# Reshaping a nanobody against a glycolipid transfer protein domain

The target was a glycolipid transfer protein domain-containing protein from asterids: MCTSIFPKRLENKYLSNPSEFNHLYSMVQAEIEAKTAKASSSCTNGLLWLTRAMDFLVELFRNLLEHQDWTMSQACSDSYGKTLKKWHGWLASSSFTVAMKLAPDRKKFLDVIGGTGDANLDIEKFCTNFSPFLEENHNFLASVGMDDLKAS

The starting binder was a 125-residue nanobody: DVQLVESGGGLVQPGGSLRLSCAASGRISSGSAIGWFRQAPGKAREFVVAIFRDIIIPDAVSLEGRFTISRDNAKNTVYLQINSLRPEDTAVYYCASLPIVFSPTLPDSEDNVYWGQGTLVTVSS

Predicted structure:
Amino acid sequence: MCTSIFPKRLENKYLSNPSEFNHLYSMVQAEIEAKTAKASSSCTNGLLWLTRAMDFLVELFRNLLEHQDWTMSQACSDSYGKTLKKWHGWLASSSFTVAMKLAPDRKKFLDVIGGTGDANLDIEKFCTNFSPFLEENHNFLASVGMDDLKAS
Amino acid sequence: DVQLVESGGGLVQPGGSLRLSCAASGRISSGSAIGWFRQAPGKAREFVVAIFRDIIIPDAVSLEGRFTISRDNAKNTVYLQINSLRPEDTAVYYCASLPIVFSPTLPDSEDNVYWGQGTLVTVSS
Repeated sequence: MCTSIFPKRLENKYLSNPSEFNHLYSMVQAEIEAKTAKASSSCTNGLLWLTRAMDFLVELFRNLLEHQDWTMSQACSDSYGKTLKKWHGWLASSSFTVAMKLAPDRKKFLDVIGGTGDANLDIEKFCTNFSPFLEENHNFLASVGMDDLKAS
Repeated sequence: DVQLVESGGGLVQPGGSLRLSCAASGRISSGSAIGWFRQAPGKAREFVVAIFRDIIIPDAVSLEGRFTISRDNAKNTVYLQINSLRPEDTAVYYCASLPIVFSPTLPDSEDNVYWGQGTLVTVSS
């Protein structure tokens, strides 16, 4: 339930039914009261890491918009260093290094997400639509003391 | 499921070279890398280098390319060539099987990491 949400699914769910995000915050508060919020399967842990994963994606997309001469690997590496790396230990860091080297080239990636349309416009809309949600999630997580947790 | 056995450690002089071996018994998952780690006395274990298929996962910048990893699939063995050895390279060297997972939503976990017993490298000044 809380452990795997794709970015498009999250956008559609929040934009179509904002009250479900308020319910998610209530579930997080209940987990904090029950002292189960730090469990790896908790909704709190899921929200935290999803929010951090979206930080990575937003920064990656900004890199692709602002640095037309960067390769996909360069864009990924820069975003990772700015967003996720500080929360990852050696295992996750090593896994991301491999994953970034396996990433499709820039053109192929943009063709997949843009289809026949303008990928840059779609990317700009994604960043604009999701940045306020990420700020809200970080503010909420910080208010309950859960925004600074590091991977074990 | 897989067992890893390191060998090739020993006492060497500064500036020397060593080749460490990591022999695997059993099947290594196609989604796993084989990597080298080291732990100096009183220090935390640190990542050195790993290999996933033909992809080398780079060492830390401070290691300056002195560590070279290679794989012999026929022997199910991964090697670590260490050149220009320095006293600060003194450590127990471990090989490990590392799951490669592209999932930023998962925290770091050692649950599916398999470790060898380690081989001691001592560089005497």

The site centred on a helical stretch of the target running from Trp90 to Leu102. The binder's CDR3 loop lay against target Trp90, Leu91, Ser95, Val98 and Ala99 and reached across to Trp49 and Ala151. CDR2 covered target Thr97, Val98, Lys101 and Leu102, while framework Phe37 met Trp90. Residues are numbered sequentially along each chain, not by an antibody scheme.

All structures and outcomes here were computed from models of the interface, and none was measured. Each trial was compared with the baseline, the best design up to that point.

## Trial 1: I100S/D108H

With I100S/D108H, the binder was predicted to hold the target less firmly. In CDR3, Ile100 had rested on target Ser95 and Val98, and Asp108 had hydrogen-bonded to the backbone of target Gly89 and Ala92. Serine offers less nonpolar surface and histidine replaces a carboxylate with a ring, but the variant had no reliable placement, and neither swap could be singled out. Both were discarded.

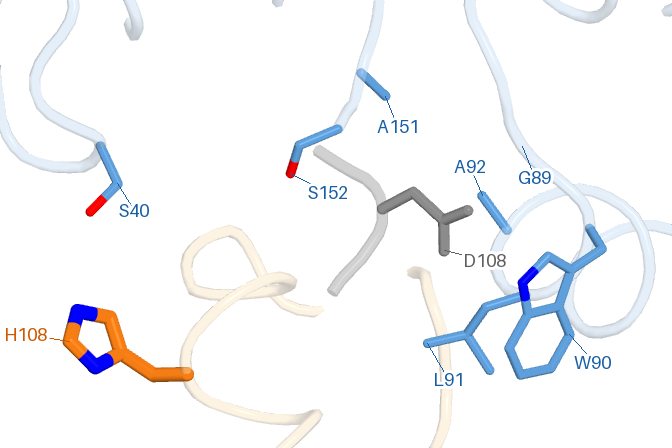
D108H, laid onto the earlier design's pose near target Gly89, Leu91 and Ala92, with the old side chain gray, the new one orange and target residues blue. The close-ups each come from a single predicted structure, whose polar contacts are dashed; a bond that most other predictions lack is treated as absent in the text.

## Trial 2: V101I

The V101I variant, modelled with the target, appeared to be a stronger binder. This CDR3 position hydrogen-bonded to target Ser95 through its backbone both before and after the swap, while binder Asp108 lost its packing against target Leu91. Isoleucine keeps valine's branching and adds a carbon, but the contacts did not explain the gain. V101I entered the baseline.

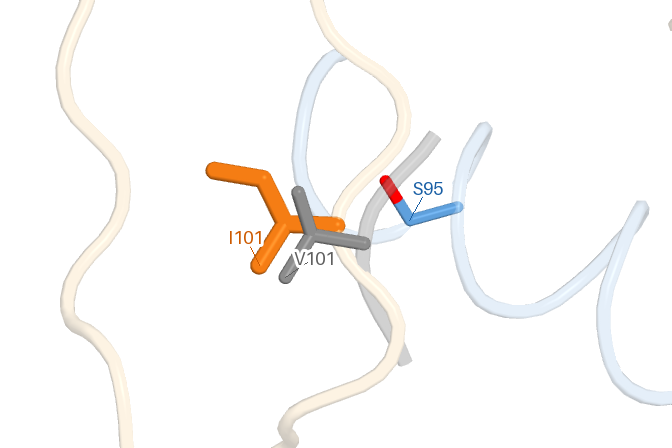
V101I beside target Ser95.

## Trial 3: P107F/D108L

Carrying P107F/D108L, the binder was expected to underperform the baseline. Binder Pro107 had leaned on target Trp49, and Asp108 had bonded to the backbone of target Gly89 and Ala92. No dependable pose emerged. Losing proline's rigidity, adding bulk or removing the carboxylate might each have unsettled CDR3. The pair was dropped.

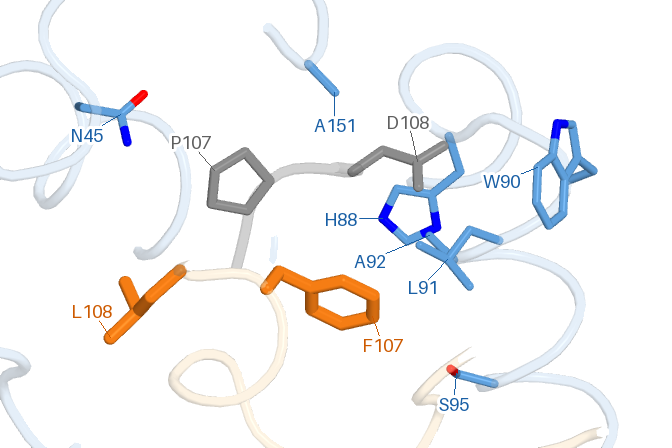
P107F/D108L, laid onto the earlier design's pose near target His88, Leu91, Ala92 and Ala151.

## Trial 4: F102V

For the F102V variant, the predicted affinity declined. Phe102 in CDR3 had spread across target Val98, Ala99 and Leu102, a nonpolar patch on the helix. With valine, the binding geometry became uncertain, plausibly because the short side chain could not cover that patch. Phe102 stayed.

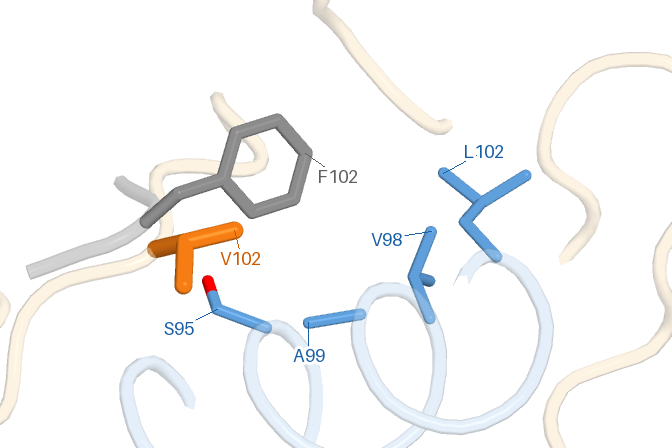
F102V with target Ser95, Val98, Ala99 and Leu102.

## Trial 5: I55L/D108K

With I55L/D108K, the modelled grip on the target weakened. Ile55 in CDR2 had packed against target Lys101 and Leu102, and leucine moves its branch point. Lysine at binder position 108 reverses the charge and cannot accept the backbone hydrogen bonds that aspartate had made. The complex could not be modelled with confidence, leaving each swap's share unknown. Neither was kept.

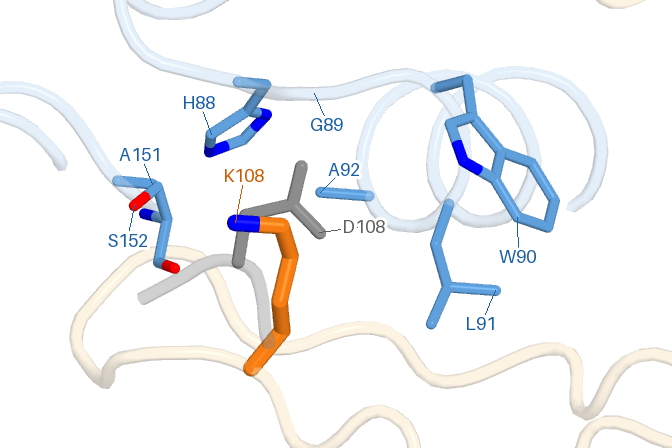
D108K near target Gly89, Leu91, Ala92 and Ser152.

## Trial 6: I56Y

Modelled in complex with the target, the I56Y variant seemed a weaker binder. Ile56 in CDR2 had only grazed target Lys101, yet the tyrosine variant found no convincing pose. So slight a contact did not account for this, although a large ring might have disturbed the loop that presented Ile55 and Ile57. Isoleucine was retained.

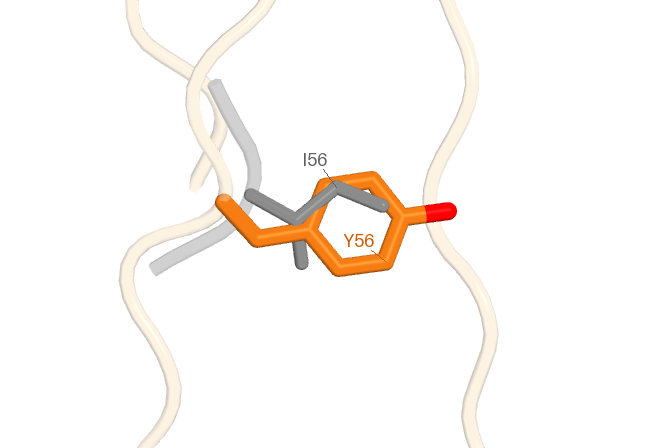
I56Y, with no target residue close enough to be drawn.

## Trial 7: F102I

With F102I included, the binder was expected to fall behind the baseline. Phenylalanine's contacts with target Val98, Ala99 and Leu102 again gave way to an uncertain placement. Isoleucine is larger than valine and strongly hydrophobic, so the two results suggested that this patch needed the reach or flat face of the ring. The swap was set aside.

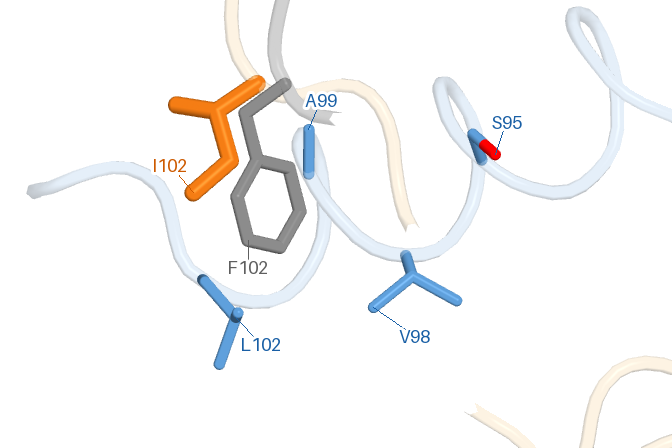
F102I with target Ser95, Val98, Ala99 and Leu102.

## Trial 8: L98Y

For the L98Y variant, the computed affinity improved. Leu98 in CDR3 had packed against target Trp90 and Leu91. Tyrosine kept those contacts and also reached target Ser94, packing against it and forming a hydrogen bond. A ring tipped with a hydroxyl seemed well matched to a nonpolar surface with a polar edge.

The gain came even though binder Ile100 lost contact with target Ser94 and Asp108 let go of target Gly89. L98Y joined V101I in the baseline.

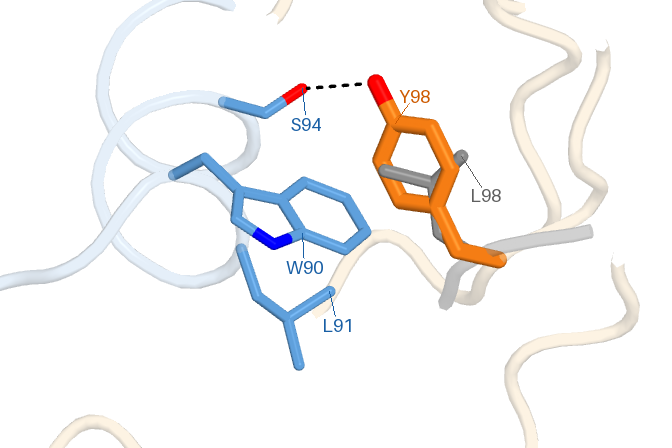
L98Y with target Trp90, Leu91 and Ser94.

## Trial 9: P99Q

With P99Q, the binder was predicted to hold the target about as firmly as before. Pro99 in CDR3 made only glancing contact with target Leu91 and Ser95, and glutamine did the same. This side chain apparently contributed little to the interface. The baseline kept proline.

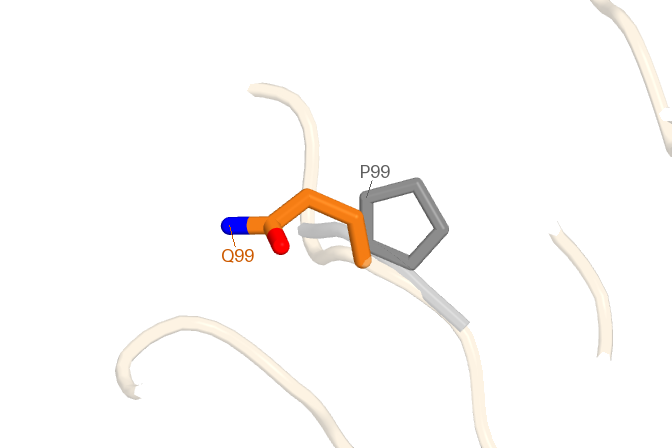
P99Q, with no target residue near enough to be drawn.

## Trial 10: Y98D

The Y98D variant, modelled with the target, looked a far weaker binder. Binder Tyr98 had covered target Trp90 and Leu91 and bonded to Ser94, whereas the aspartate variant could not be placed reliably. A short, charged side chain probably suited this surface poorly, since it provides little packing and is costly to remove from water. Tyr98 remained.

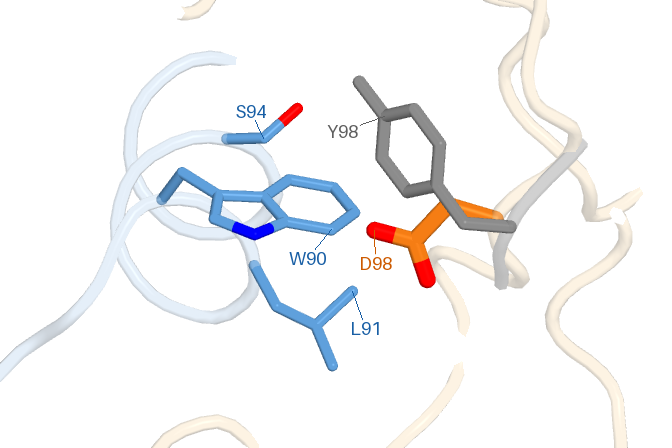
Y98D, laid onto the earlier design's pose beside target Trp90, Leu91 and Ser94.

## Trial 11: Y98N/D108I

Carrying Y98N/D108I, the binder was expected to trail the baseline by a wide margin. Binder Asn98 still touched target Trp90 and Leu91 but lost both the packing and the hydrogen bond at Ser94. Binder position 108 exchanged a backbone hydrogen bond to target Ser152 for packing against Leu91.

Elsewhere, binder Ile100 gained target Ser94 and Val113 gained Leu91, while Thr105 left Trp49. The result echoed Y98D, suggesting that short polar residues served position 98 badly, though D108I may have contributed. Both swaps were rejected.

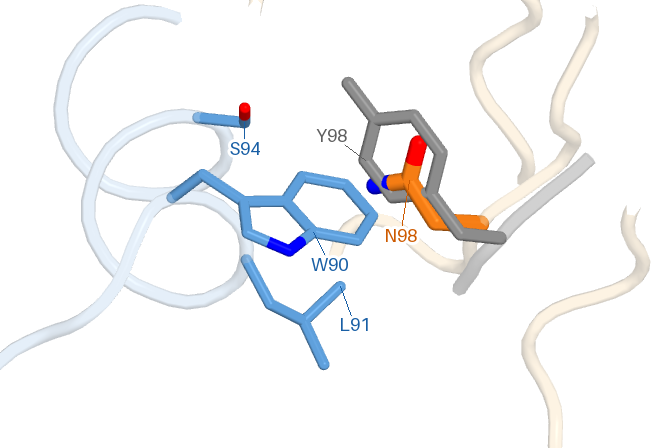
Y98N with target Trp90, Leu91 and Ser94.

## Trial 12: F52L/I100V

For the F52L/I100V variant, the predicted affinity fell sharply. Leu52 in CDR2 still met target Val98, and Val100 in CDR3 still met Ser95 and Val98, but binder Ile55 lost target Leu102. Shrinking both side chains may have loosened the fit around Val98 even though their partners were unchanged. The effects could not be separated, and neither swap went forward.

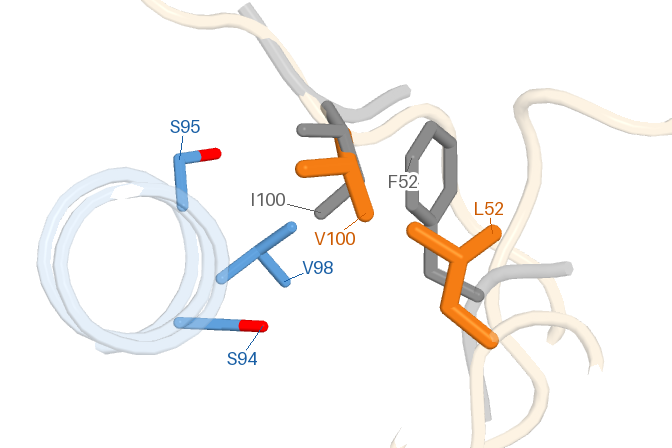
F52L/I100V with target Ser94, Ser95 and Val98.

## Trial 13: D108E

With D108E, the modelled hold on the target was essentially unchanged. In this baseline, binder Asp108 bonded through its backbone to target Ser152. The longer glutamate instead hydrogen-bonded to the backbone of target Gly89 and Ala92 and packed against Leu91 and Ala92. These extra contacts brought no evident benefit, so aspartate stayed.

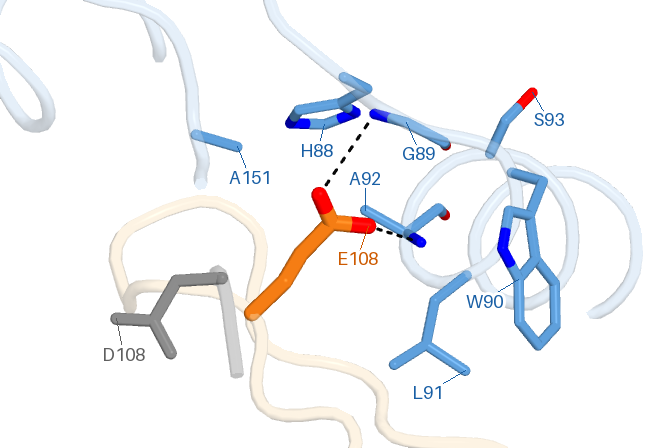
D108E near target Gly89, Leu91 and Ala92.

## Trial 14: I57V/D108G

The I57V/D108G variant, modelled in complex, seemed no different as a binder. In CDR2, Val57 kept isoleucine's contacts with target Ser94 and Thr97 but no longer reached Val98. Binder Gly108 lost the bond to target Ser152 and merely brushed Leu91.

Unless the swaps offset each other, the carboxylate was dispensable here, which cautioned against blaming the earlier paired declines on its loss alone. The baseline stood.

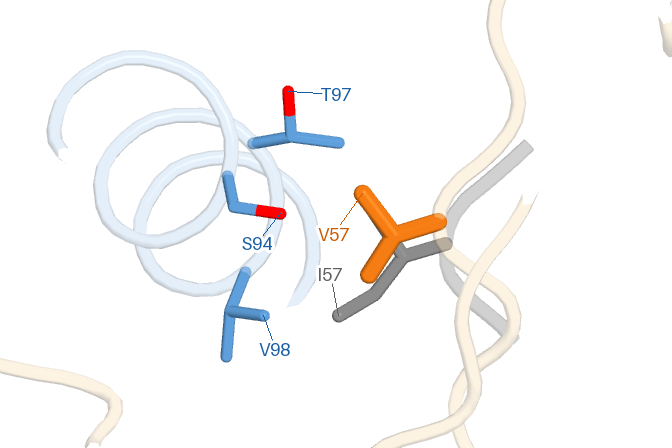
I57V with target Ser94, Thr97 and Val98.

## Trial 15: T105L/L106P

With T105L/L106P included, the binder was expected to outbind the baseline by a large margin. In CDR3, Leu105 packed against target Trp49 as threonine had, but with a larger, wholly nonpolar side chain. Leu106 had made no lasting contact, whereas Pro106 settled against target Trp49 and Ala151.

Neighbouring binder Pro107 gained packing against target Leu91 and Ala92 and a backbone-to-backbone hydrogen bond with Ser152. Consecutive prolines may have stiffened the loop in a shape that fitted the site, while leucine better suited the tryptophan ring. Neither swap was tested alone, and the baseline took both.

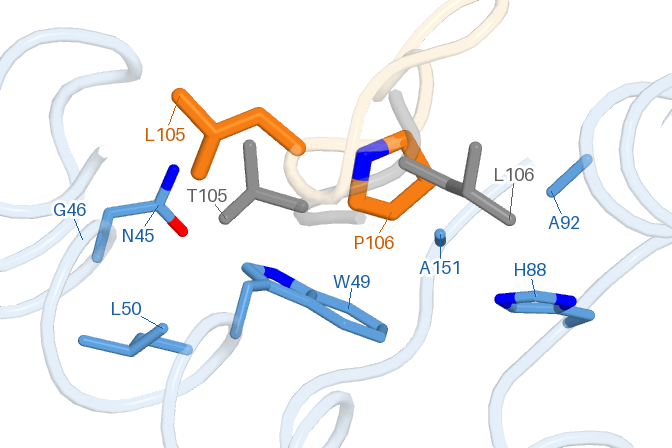
T105L/L106P near target Trp49, Leu50, Ala92 and Ala151.

## Trial 16: F52Y

For the F52Y variant, the computed affinity held steady. Tyrosine packed against target Val98 just as phenylalanine had, and its hydroxyl found no target partner. Binder Asp108 regained a backbone hydrogen bond to target Ser152 without apparent benefit. Phe52 was kept.

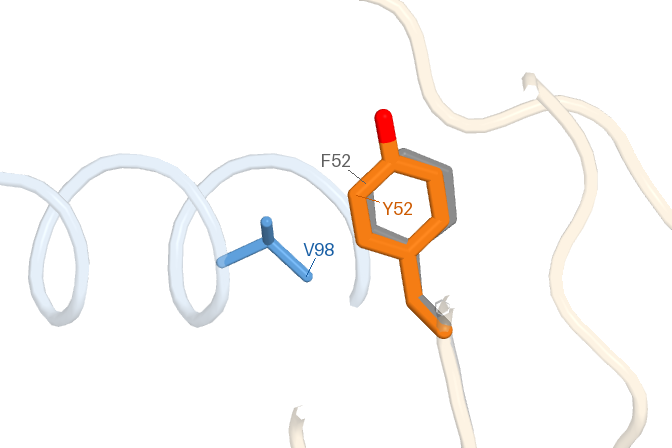
F52Y beside target Val98.

## The final design

The best design combined L98Y/V101I/T105L/L106P, all in CDR3: DVQLVESGGGLVQPGGSLRLSCAASGRISSGSAIGWFRQAPGKAREFVVAIFRDIIIPDAVSLEGRFTISRDNAKNTVYLQINSLRPEDTAVYYCASYPIIFSPLPPDSEDNVYWGQGTLVTVSS

Its interface was modelled with confidence, and it was predicted to bind far better than the starting nanobody.

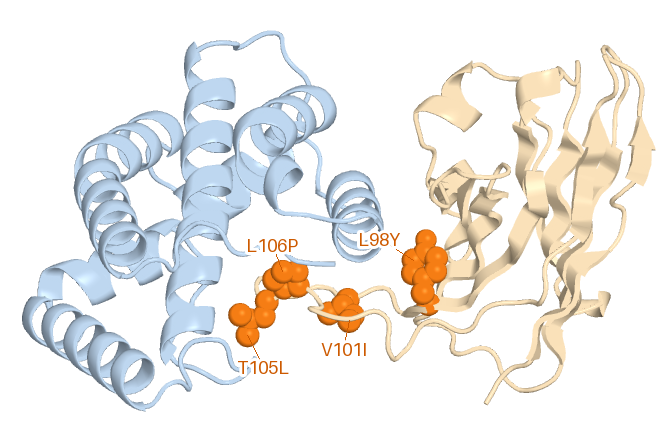
The final complex, with the target pale blue, the binder pale orange and the side chains that differ from the start as orange spheres.

## What this target wants from a binder

The predictions favored broad nonpolar coverage of the target helix. At target Trp90 and Leu91, they preferred tyrosine at binder position 98, which could also bond to Ser94. Binder Phe37, Phe47, Glu110, Val113 and Trp115 completed the surroundings of Trp90, though these were never varied.

Around target Val98 and Ala99, the models favored keeping Phe102, along with an aromatic residue at binder position 52 and isoleucine at 100, although the evidence for shrinking those last two came only from paired swaps. Isoleucine was preferred to valine at binder position 101, whose backbone bonded to target Ser95. In CDR2, Ile55 covered target Lys101 and Leu102. Near target Trp49 and Ala151, the favored arrangement was the nonpolar, proline-rich run of Leu105, Pro106 and Pro107.

The predictions argued against short polar or charged residues at binder position 98, branched aliphatic residues at 102 and tyrosine at 56. Position 99 accepted glutamine, and 108 accepted glutamate or, alongside I57V, glycine, but none of these offered an advantage. Extra contacts alone did not ensure better predicted binding, and the models chiefly favored side chains large enough and suitably shaped to cover the target's nonpolar patches.